# Designing a minibinder for a gamma-glutamyl-gamma-aminobutyrate hydrolase family protein

The target is a gamma-glutamyl-gamma-aminobutyrate hydrolase family protein from Candidatus Undinarchaeales.

Target sequence: MLLLIDNGSKHTPELIAYFKKRKIKYIIAHPDSSLKSLMEHKFKGVIMSGGPLLYDEAVDIEEVDIDLAVLLDLNVPTLGICFGHQTIAEAFDGRMKKLPAKVEKNETIVIVKSNKLFKGVPKEFQAQEFHTDCVSELPYNFDLVARSDSCGVESMKHKSKEIYGVQFHPEASGEIGEQILDNFIKICDIK

Starting binder sequence: MSEELRRFIERTRSMAQRYPAFFGPEPGQSGLYRRLIDRRLGEYSPEERELFVELVERALEEAR

Backbone model:
């Protein structure tokens, strides 16, 4: 069973459509969900969605409590997408920067250090971007995995834990994006 | 103390007991949770902020 933490992403319907297409069992949690009730389930993996919040402006504690608790307590494979990627970076003392302009386009992503998340993915590929902030310095104990012209950290992975971040939206990036999601589901050992 | 501050203290104490590493002073530990707390505390008087810190630090000591 997969946990989706929905941070208010406009792309959540695309993630749900992907889960249904692959017949993946999932539970959706929101920032106001009960942590106690949620932790009674046995999850094999977590996806932390994108969302409208920006760490360089205002993020309130209640809006990220569940994300932070999941990162420490579940000890399962975790994928952060966009805001979720930035939340992972913030949680592990990375740095954010605001971009000169919003990036809302397909952009070339270049893999610089591949891993299980990118198995079968070309070294260069197109992915949908939708963000105004970018991780500017890696968090502690993370590897740089991918970059683009607009953002130096398009993907990162914790050196010892199965914690992955992507700035782009695989759920909105066609067949290559679905391959990345399939790779994550395989990392979670979900059938 | 206001009901709002009481709830904030209670929530923060619960998180401090569950995830003390987010409140730790060690190098490489996250500053995120304290930064968000400090931002929220900016809405309170100095006396209220001192009370918050006292009660949260006590919870951290008790959770060890």
């Amino acid at each position: 069973m997969l946990l989706l933490i929905d941070n208010g992403s406009k792309h959540t319907p695309e993630l749900i459509a992907y889960f249904k297409k692959r017949k993946i069992k999932y539970i959706i949690a929101h920032p106001d969900s009960s942590l106690k009730s949620l932790m009674e389930h046995k999850f094999k993996g977590v996806i932390m969605s994108g969302g409208p919040l920006l760490y360089d402006e205002a993020v309130d504690i209640e809006e990220v409590d569940i994300d932070l608790a999941v990162l420490l307590d579940l000890n399962v494979p975790t994928l952060g997408i966009c805001f979720g990627h930035q939340t992972i970076a913030e949680a592990f003392d990375g740095r954010m920067k605001k971009l000169p302009a919003k990036v809302e386009k397909n952009e070339t992503i270049v893999i610089v250090k591949s891993n299980k998340l990118f198995k079968g993915v070309p070294k260069e590929f197109q992915a949908q971007e939708f963000h105004t902030d970018c991780v500017s310095e890696l968090p502690y104990n993370f590897d740089l995995v991918a970059r683009s012209d607009s953002c130096g950290v398009e993907s990162m992975k914790h050196k010892s834990k199965e914690i992955y971040g992507v700035q782009f939206h695989p759920e909105a990036s066609g067949e290559i994006g679905e391959q990345i999601l399939d790779n994550f589901i395989k990392i979670c050992d979900i059938k | 103390m206001s009901e709002e501050l009481r709830r904030f203290i209670e929530r923060t104490r619960s998180m401090a007991q569950r995830y003390p590493a987010f409140f730790g002073p060690e190098p490489g530990q996250s500053g995120l949770y304290r930064r968000l707390i400090d931002r929220r505390l900016g809405e309170y008087s100095p006396e209220e902020r001192e009370l918050f810190v006292e009660l949260v630090e006590r919870a951290l000591e008790e959770a060890r």

All structures and binding outcomes here are computed predictions, with no measurements behind them.

## Candidate 1

What do R11G and R18T, both in helix 1, do to the starting binder?

They are predicted to be very harmful. R11 forms salt bridges with the target's E62 and D65, while R18 has no stable partner. The candidate cannot be placed reliably, but glycine would remove those bridges and may loosen the helix. The starting design remains the current lead.

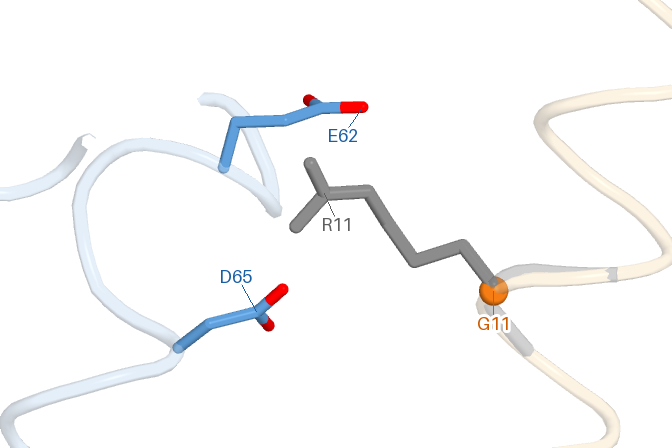
R11G is overlaid on the earlier pose, with the old side chain gray, the new residue orange and target E62 and D65 blue. Dashes in these pictures mark polar contacts in a single prediction; the text counts only contacts that most of the models share.

## Candidate 2

How do L32R and R35H fare in helix 2?

This pair is predicted to be strongly harmful, and its binding position is uncertain. In the current lead, L32 nestles against target Y55, L68, E90 and A91, and R35 pairs with E90. Arginine probably suits that largely nonpolar patch poorly, while mostly neutral histidine would weaken the salt bridge.

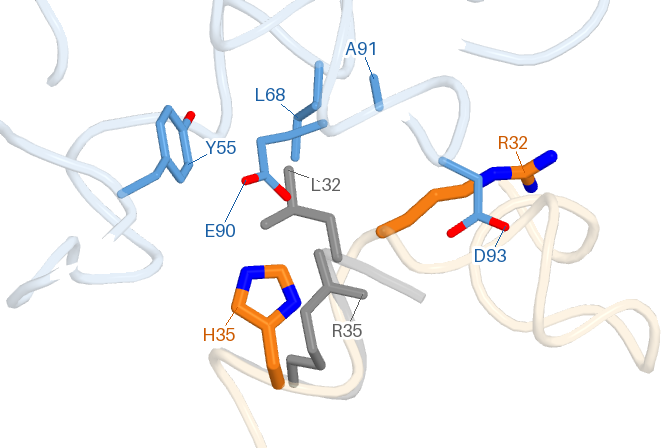
L32R and R35H are overlaid on the earlier pose beside target Y55, L68, E90 and A91.

## Candidate 3

What follows from G31N in the loop and R40K in helix 2?

The predicted effect is harmful, with no dependable model of the complex. G31 only grazes target D93, and R40 forms a salt bridge with target E62. Lysine keeps the charge, so its shorter reach or the loss of glycine's flexibility may matter.

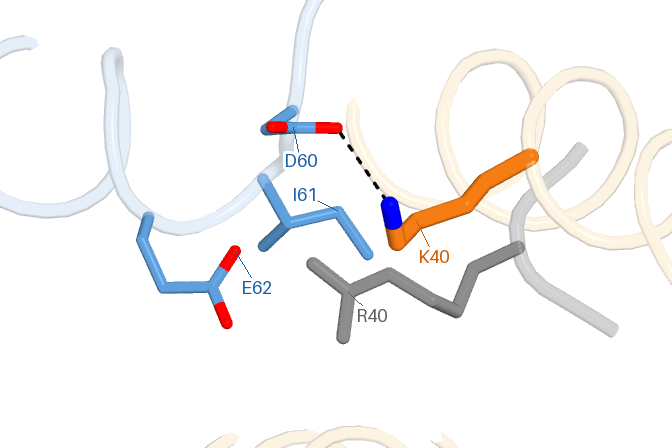
R40K is shown with target D60, I61 and E62.

## Candidate 4

Where does the binder stand with Y33H and R40F in helix 2?

It falls far behind, as the substitutions are predicted to be very harmful. Y33 lies against target I61 and L68 and hydrogen-bonds to D65. The new contacts are uncertain, but histidine offers less nonpolar surface, and phenylalanine cannot replace R40's salt bridge.

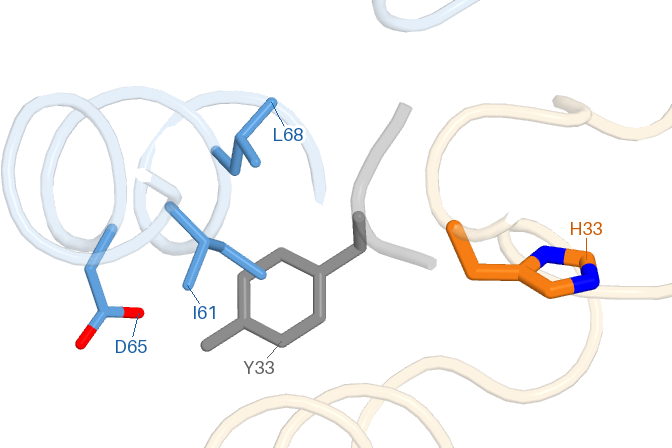
Y33H appears beside target I61, D65 and L68.

## Candidate 5

What if helix 2 carries R35H and R39E?

A strongly harmful effect is predicted, and no clear arrangement emerges. R35 pairs with target E90, and R39 hydrogen-bonds to the backbone of target V59. Glutamate cannot donate that bond and may be repelled by this acidic surface.

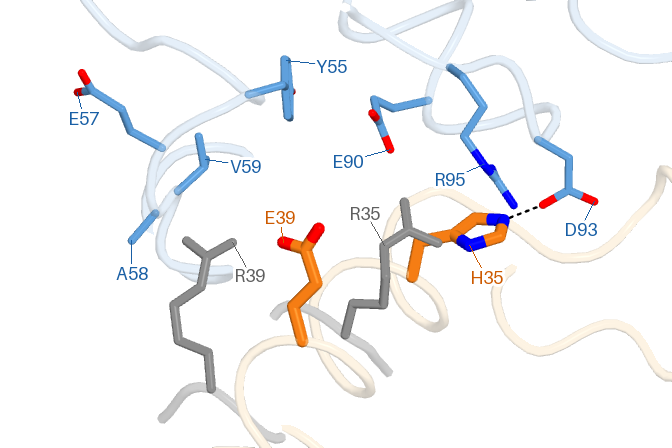
R35H and R39E are drawn with target residues including E57, V59, E90 and D93.

## Candidate 6

How does F8E in helix 1 combine with L32I in helix 2?

The combination is predicted to be very harmful, leaving the binder's placement unresolved. F8 rests on target I61, a poor partner for charged glutamate. Isoleucine stays hydrophobic but branches closer to the backbone, which may spoil the fit at position 32. Either could be responsible.

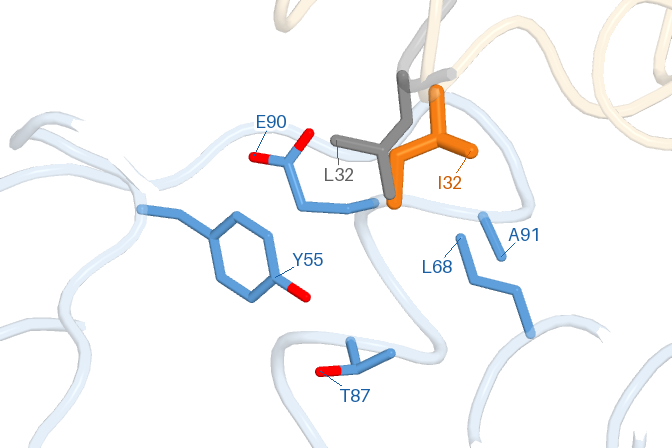
L32I is shown among target Y55, L68, T87, E90 and A91.

## Candidate 7

What comes of R18Q in helix 1 and Y19E in the adjoining loop?

Together they are predicted to be highly harmful. R18 has no lasting contact, whereas Y19 covers target A69, L72 and D73. No trustworthy complex is available, but trading an aromatic ring for a negative charge near D73 is a plausible cause.

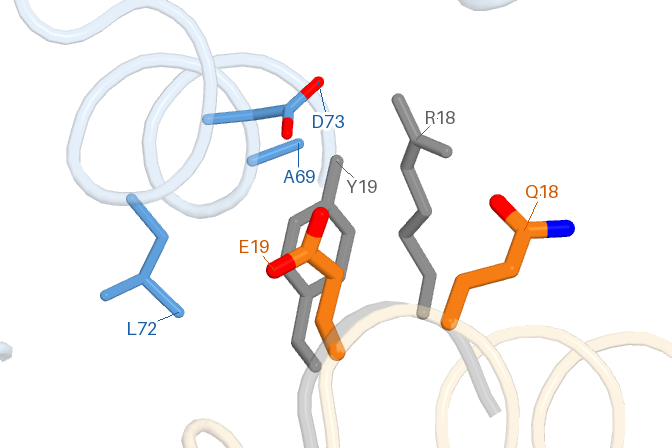
Y19E and R18Q are overlaid on the earlier pose with target A69, L72 and D73.

## Candidate 8

What happens when R18M accompanies L32R?

The prediction is very harmful, with no settled binding position. As in candidate 2, the binder gives up the leucine that touches target Y55 and L68, making L32R the likelier cause.

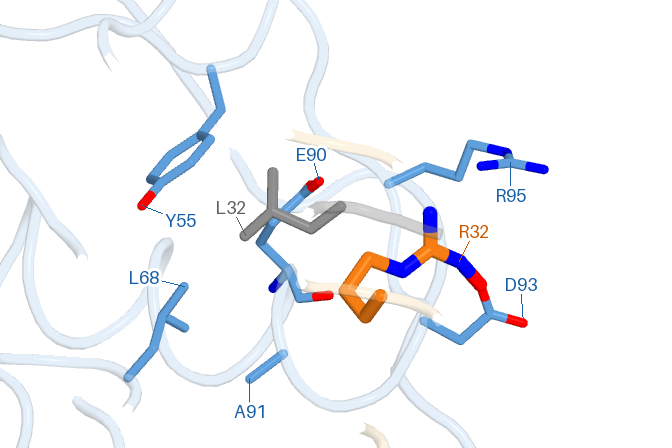
L32R appears with target residues including Y55, L68, E90 and A91.

## Candidate 9

How do R18W and L32K compare with the current lead?

They are predicted to be harmful, though less severely than the preceding pair. Lysine also brings charge to the patch that L32 covers. Without a reliable structure, contacts cannot explain the smaller penalty.

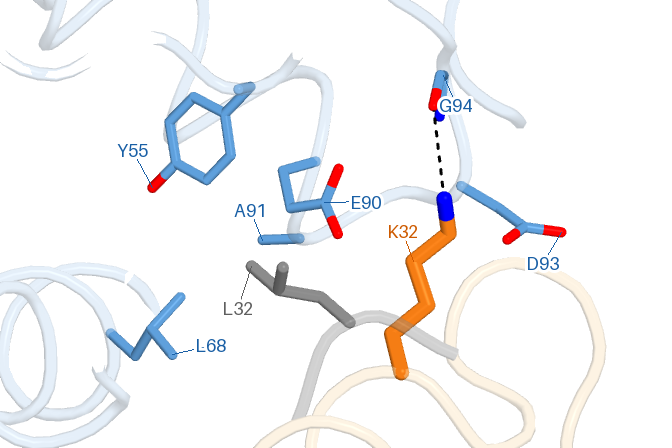
L32K is drawn near target Y55, L68, E90 and A91.

## Candidate 10

What is the effect of R18N in helix 1 with F22L in the loop?

This pair is predicted to be very helpful, and the candidate becomes the current lead. F22 touches target L68 and L72, whereas the smaller L22 touches L68 and A69. N18, like R18, has no steady partner.

Elsewhere, binder M15, Y19 and P25 gain contacts with target L35, M39 and L72, respectively. Binder Y33 loses its hydrogen bond to D65, and I37 its contact with target I61. Leucine may let the loop settle differently, but neither substitution is tested alone.

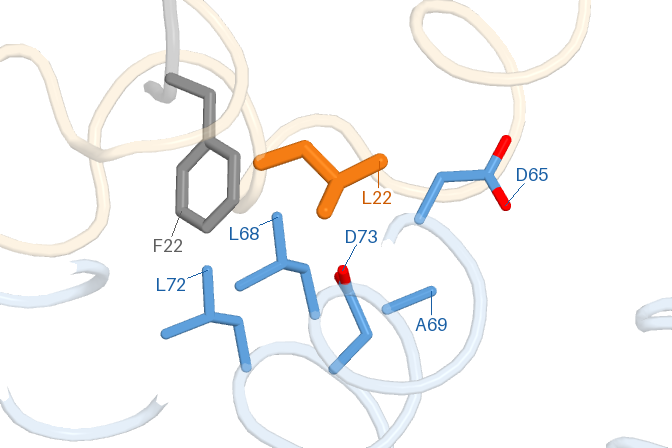
F22L is shown with target D65, L68, A69, L72 and D73.

## Candidate 11

How does the loop respond to A21S and G31N?

The substitutions are predicted to be harmful. S21 keeps alanine's contact with target L72 and adds a hydrogen bond to D73. However, G31's backbone hydrogen bond to target D93 gives way to glancing contacts with A91 and D93, and binder P25 and E26 lose packing. The added bond apparently cannot offset a disturbed loop.

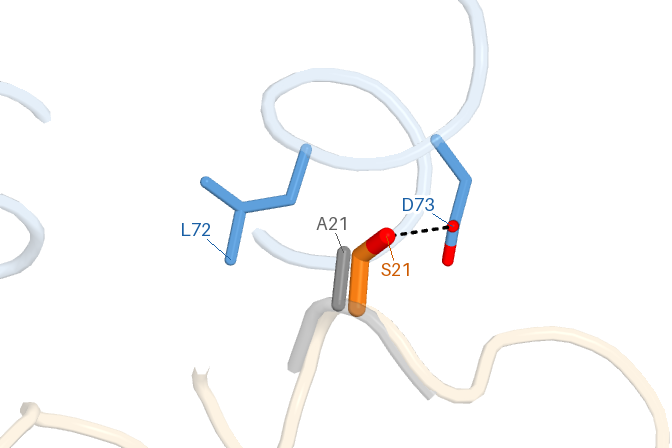
A21S appears beside target L72 and D73.

## Candidate 12

What if A21S is paired with R40K?

This too is predicted to be harmful. S21 trades packing against target L72 for a hydrogen bond to D73. K40 retains the salt bridge to target E62 but lacks arginine's contact with I61. Binder I37 gains packing while F8 and P25 lose it, so the cost may be spread across the interface.

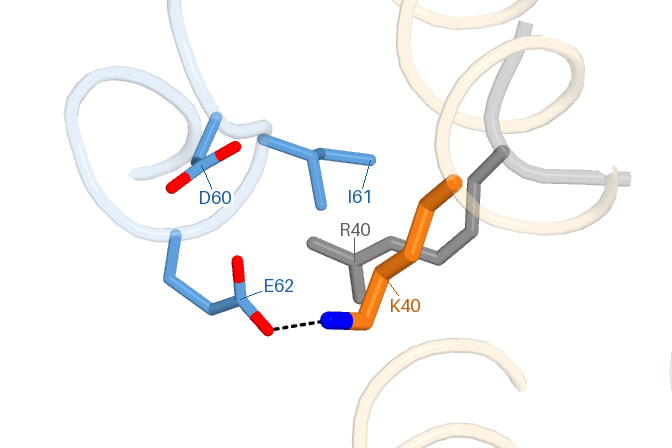
R40K is drawn alongside target D60, I61 and E62.

## Candidate 13

What results from N18R in helix 1 together with R40K?

The outcome is predicted to be very harmful. Unlike N18, the restored arginine sits near the target's positively charged K36, suggesting repulsion. K40 again keeps the E62 bridge without touching I61, and binder A21 and P25 lose contact with target L72.

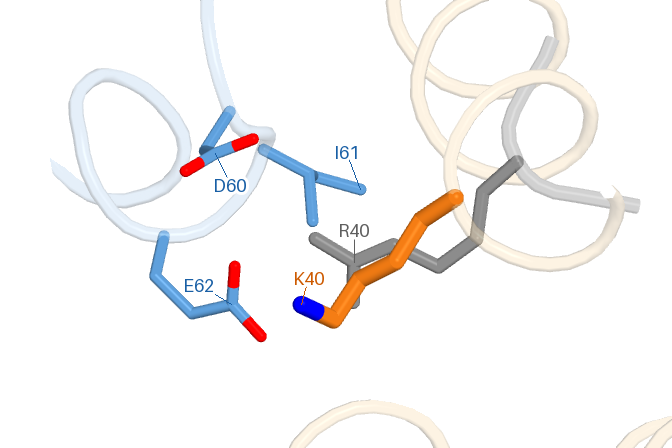
Target D60, I61 and E62 are shown around R40K.

## Candidate 14

How does N18R fare alongside E43R in helix 2?

The two are predicted to be strongly harmful. R43 gains a salt bridge to target D60 where E43 has no regular contact, but R18 now presses against target K36. The same loop contacts disappear as in candidate 13, pointing to the shared N18R as the likely liability.

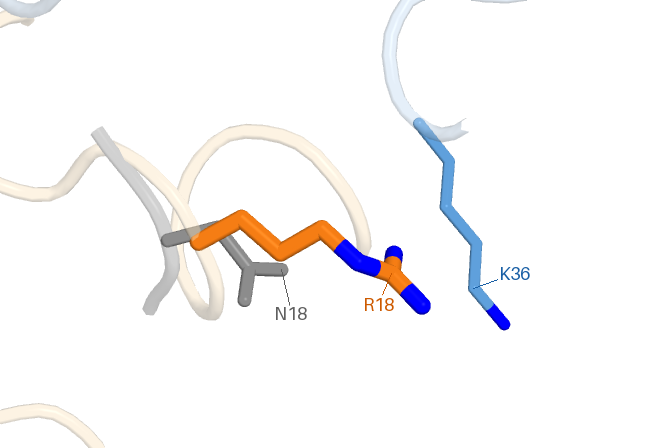
N18R is shown next to target K36.

## Candidate 15

What do the loop substitutions L22F and E26A bring?

Their predicted effect is very harmful. F22 keeps leucine's contacts and adds target L72. A26, however, loses glutamate's packing against target F92 and N141 and its hydrogen bonds to N141 and H158. Binder P25 and Q29 also lose contacts, although Y33 regains its bond to D65. Both the bulkier ring and the shortened side chain could unsettle the loop.

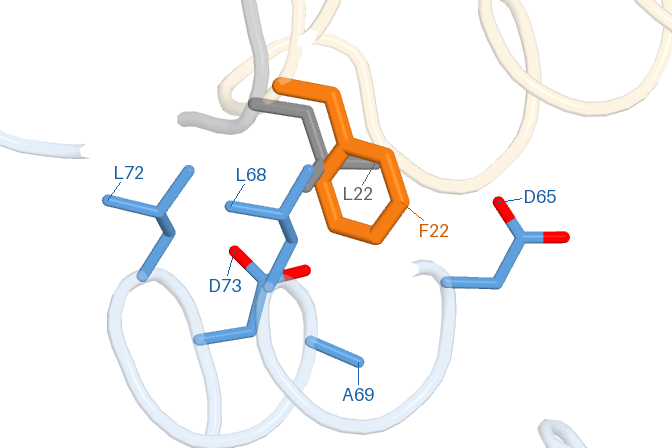
L22F appears with target D65, L68, A69, L72 and D73.

## Candidate 16

What happens with Y19F and G24A, also in the loop?

They are predicted to be helpful, and both are carried into the current lead. F19 keeps tyrosine's contacts with target M39, A69 and D73 but leaves L35. Position 24 has no consistent partner before or after.

In helix 1, R11 gains a hydrogen bond to the backbone of target P31, while M15 and N18 reach target I66 and M39, respectively. Binder F8, A21 and P25 lose some packing. Dropping the hydroxyl may suit the nonpolar surroundings, or alanine may stiffen the loop.

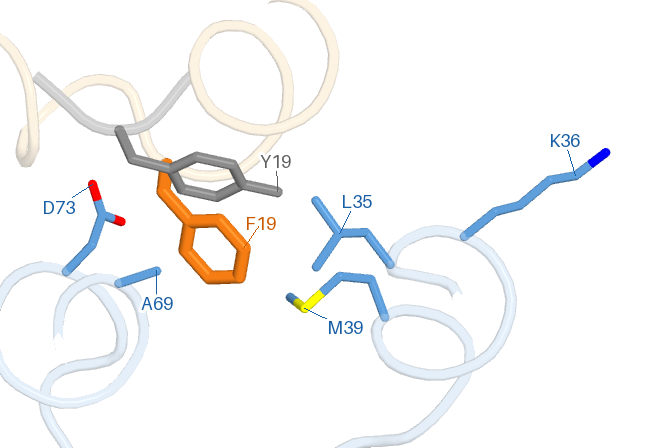
Y19F is drawn with target L35, K36, M39, A69 and D73.

## Candidate 17

How do S30M in the loop and L32K in helix 2 affect the current lead?

They are predicted to be highly harmful. S30 hydrogen-bonds to the backbone of target E90 and A91, whereas M30 merely rests against D93. K32 forms a salt bridge with target E90 but gives up leucine's packing against Y55 and L68. The charge pair seems a poor exchange for these losses.

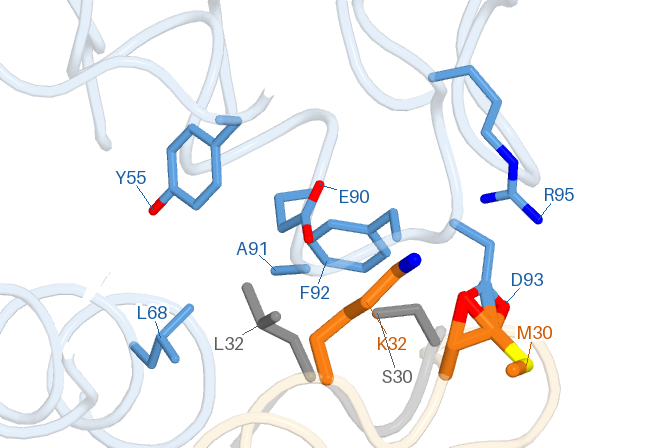
L32K and S30M are shown with target residues including Y55, L68, E90, A91 and D93.

## What this target wants from a binder

The best design is candidate 16, which carries R18N, Y19F, F22L and G24A and is predicted to be far better than the start.

Final binder sequence: MSEELRRFIERTRSMAQNFPALFAPEPGQSGLYRRLIDRRLGEYSPEERELFVELVERALEEAR

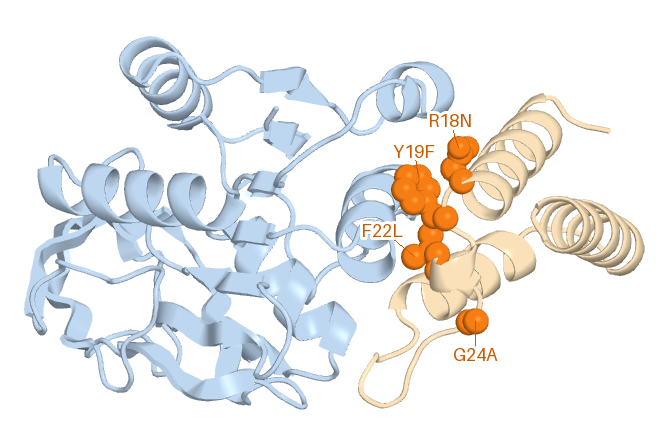
The final complex shows the target in pale blue and the binder in pale orange, with side chains that differ from the start as orange spheres.

The predictions favor a hydrophobic center. Binder M15 and F19 cover target L35, M39, I66 and A69, leucines at 22 and 32 meet target L68, and binder Y33, L36 and I37 gather around target I61.

Around it, they favor complementary polar groups: arginines at 11 and 40 for target D65, D60 and E62, and glutamate at 26 for target K161. Binder S30 and R39 supply hydrogen bonds to the target's backbone.

Because substitutions come in pairs, single-position preferences remain inferences. The favored designs keep glycine at 31 and alanine at 21, and they avoid positive charge at 18 and 32, acids at 8, 19 and 39, and bulky side chains at 22 and 30. An extra salt bridge or hydrogen bond is not expected to help when existing packing is lost along with it.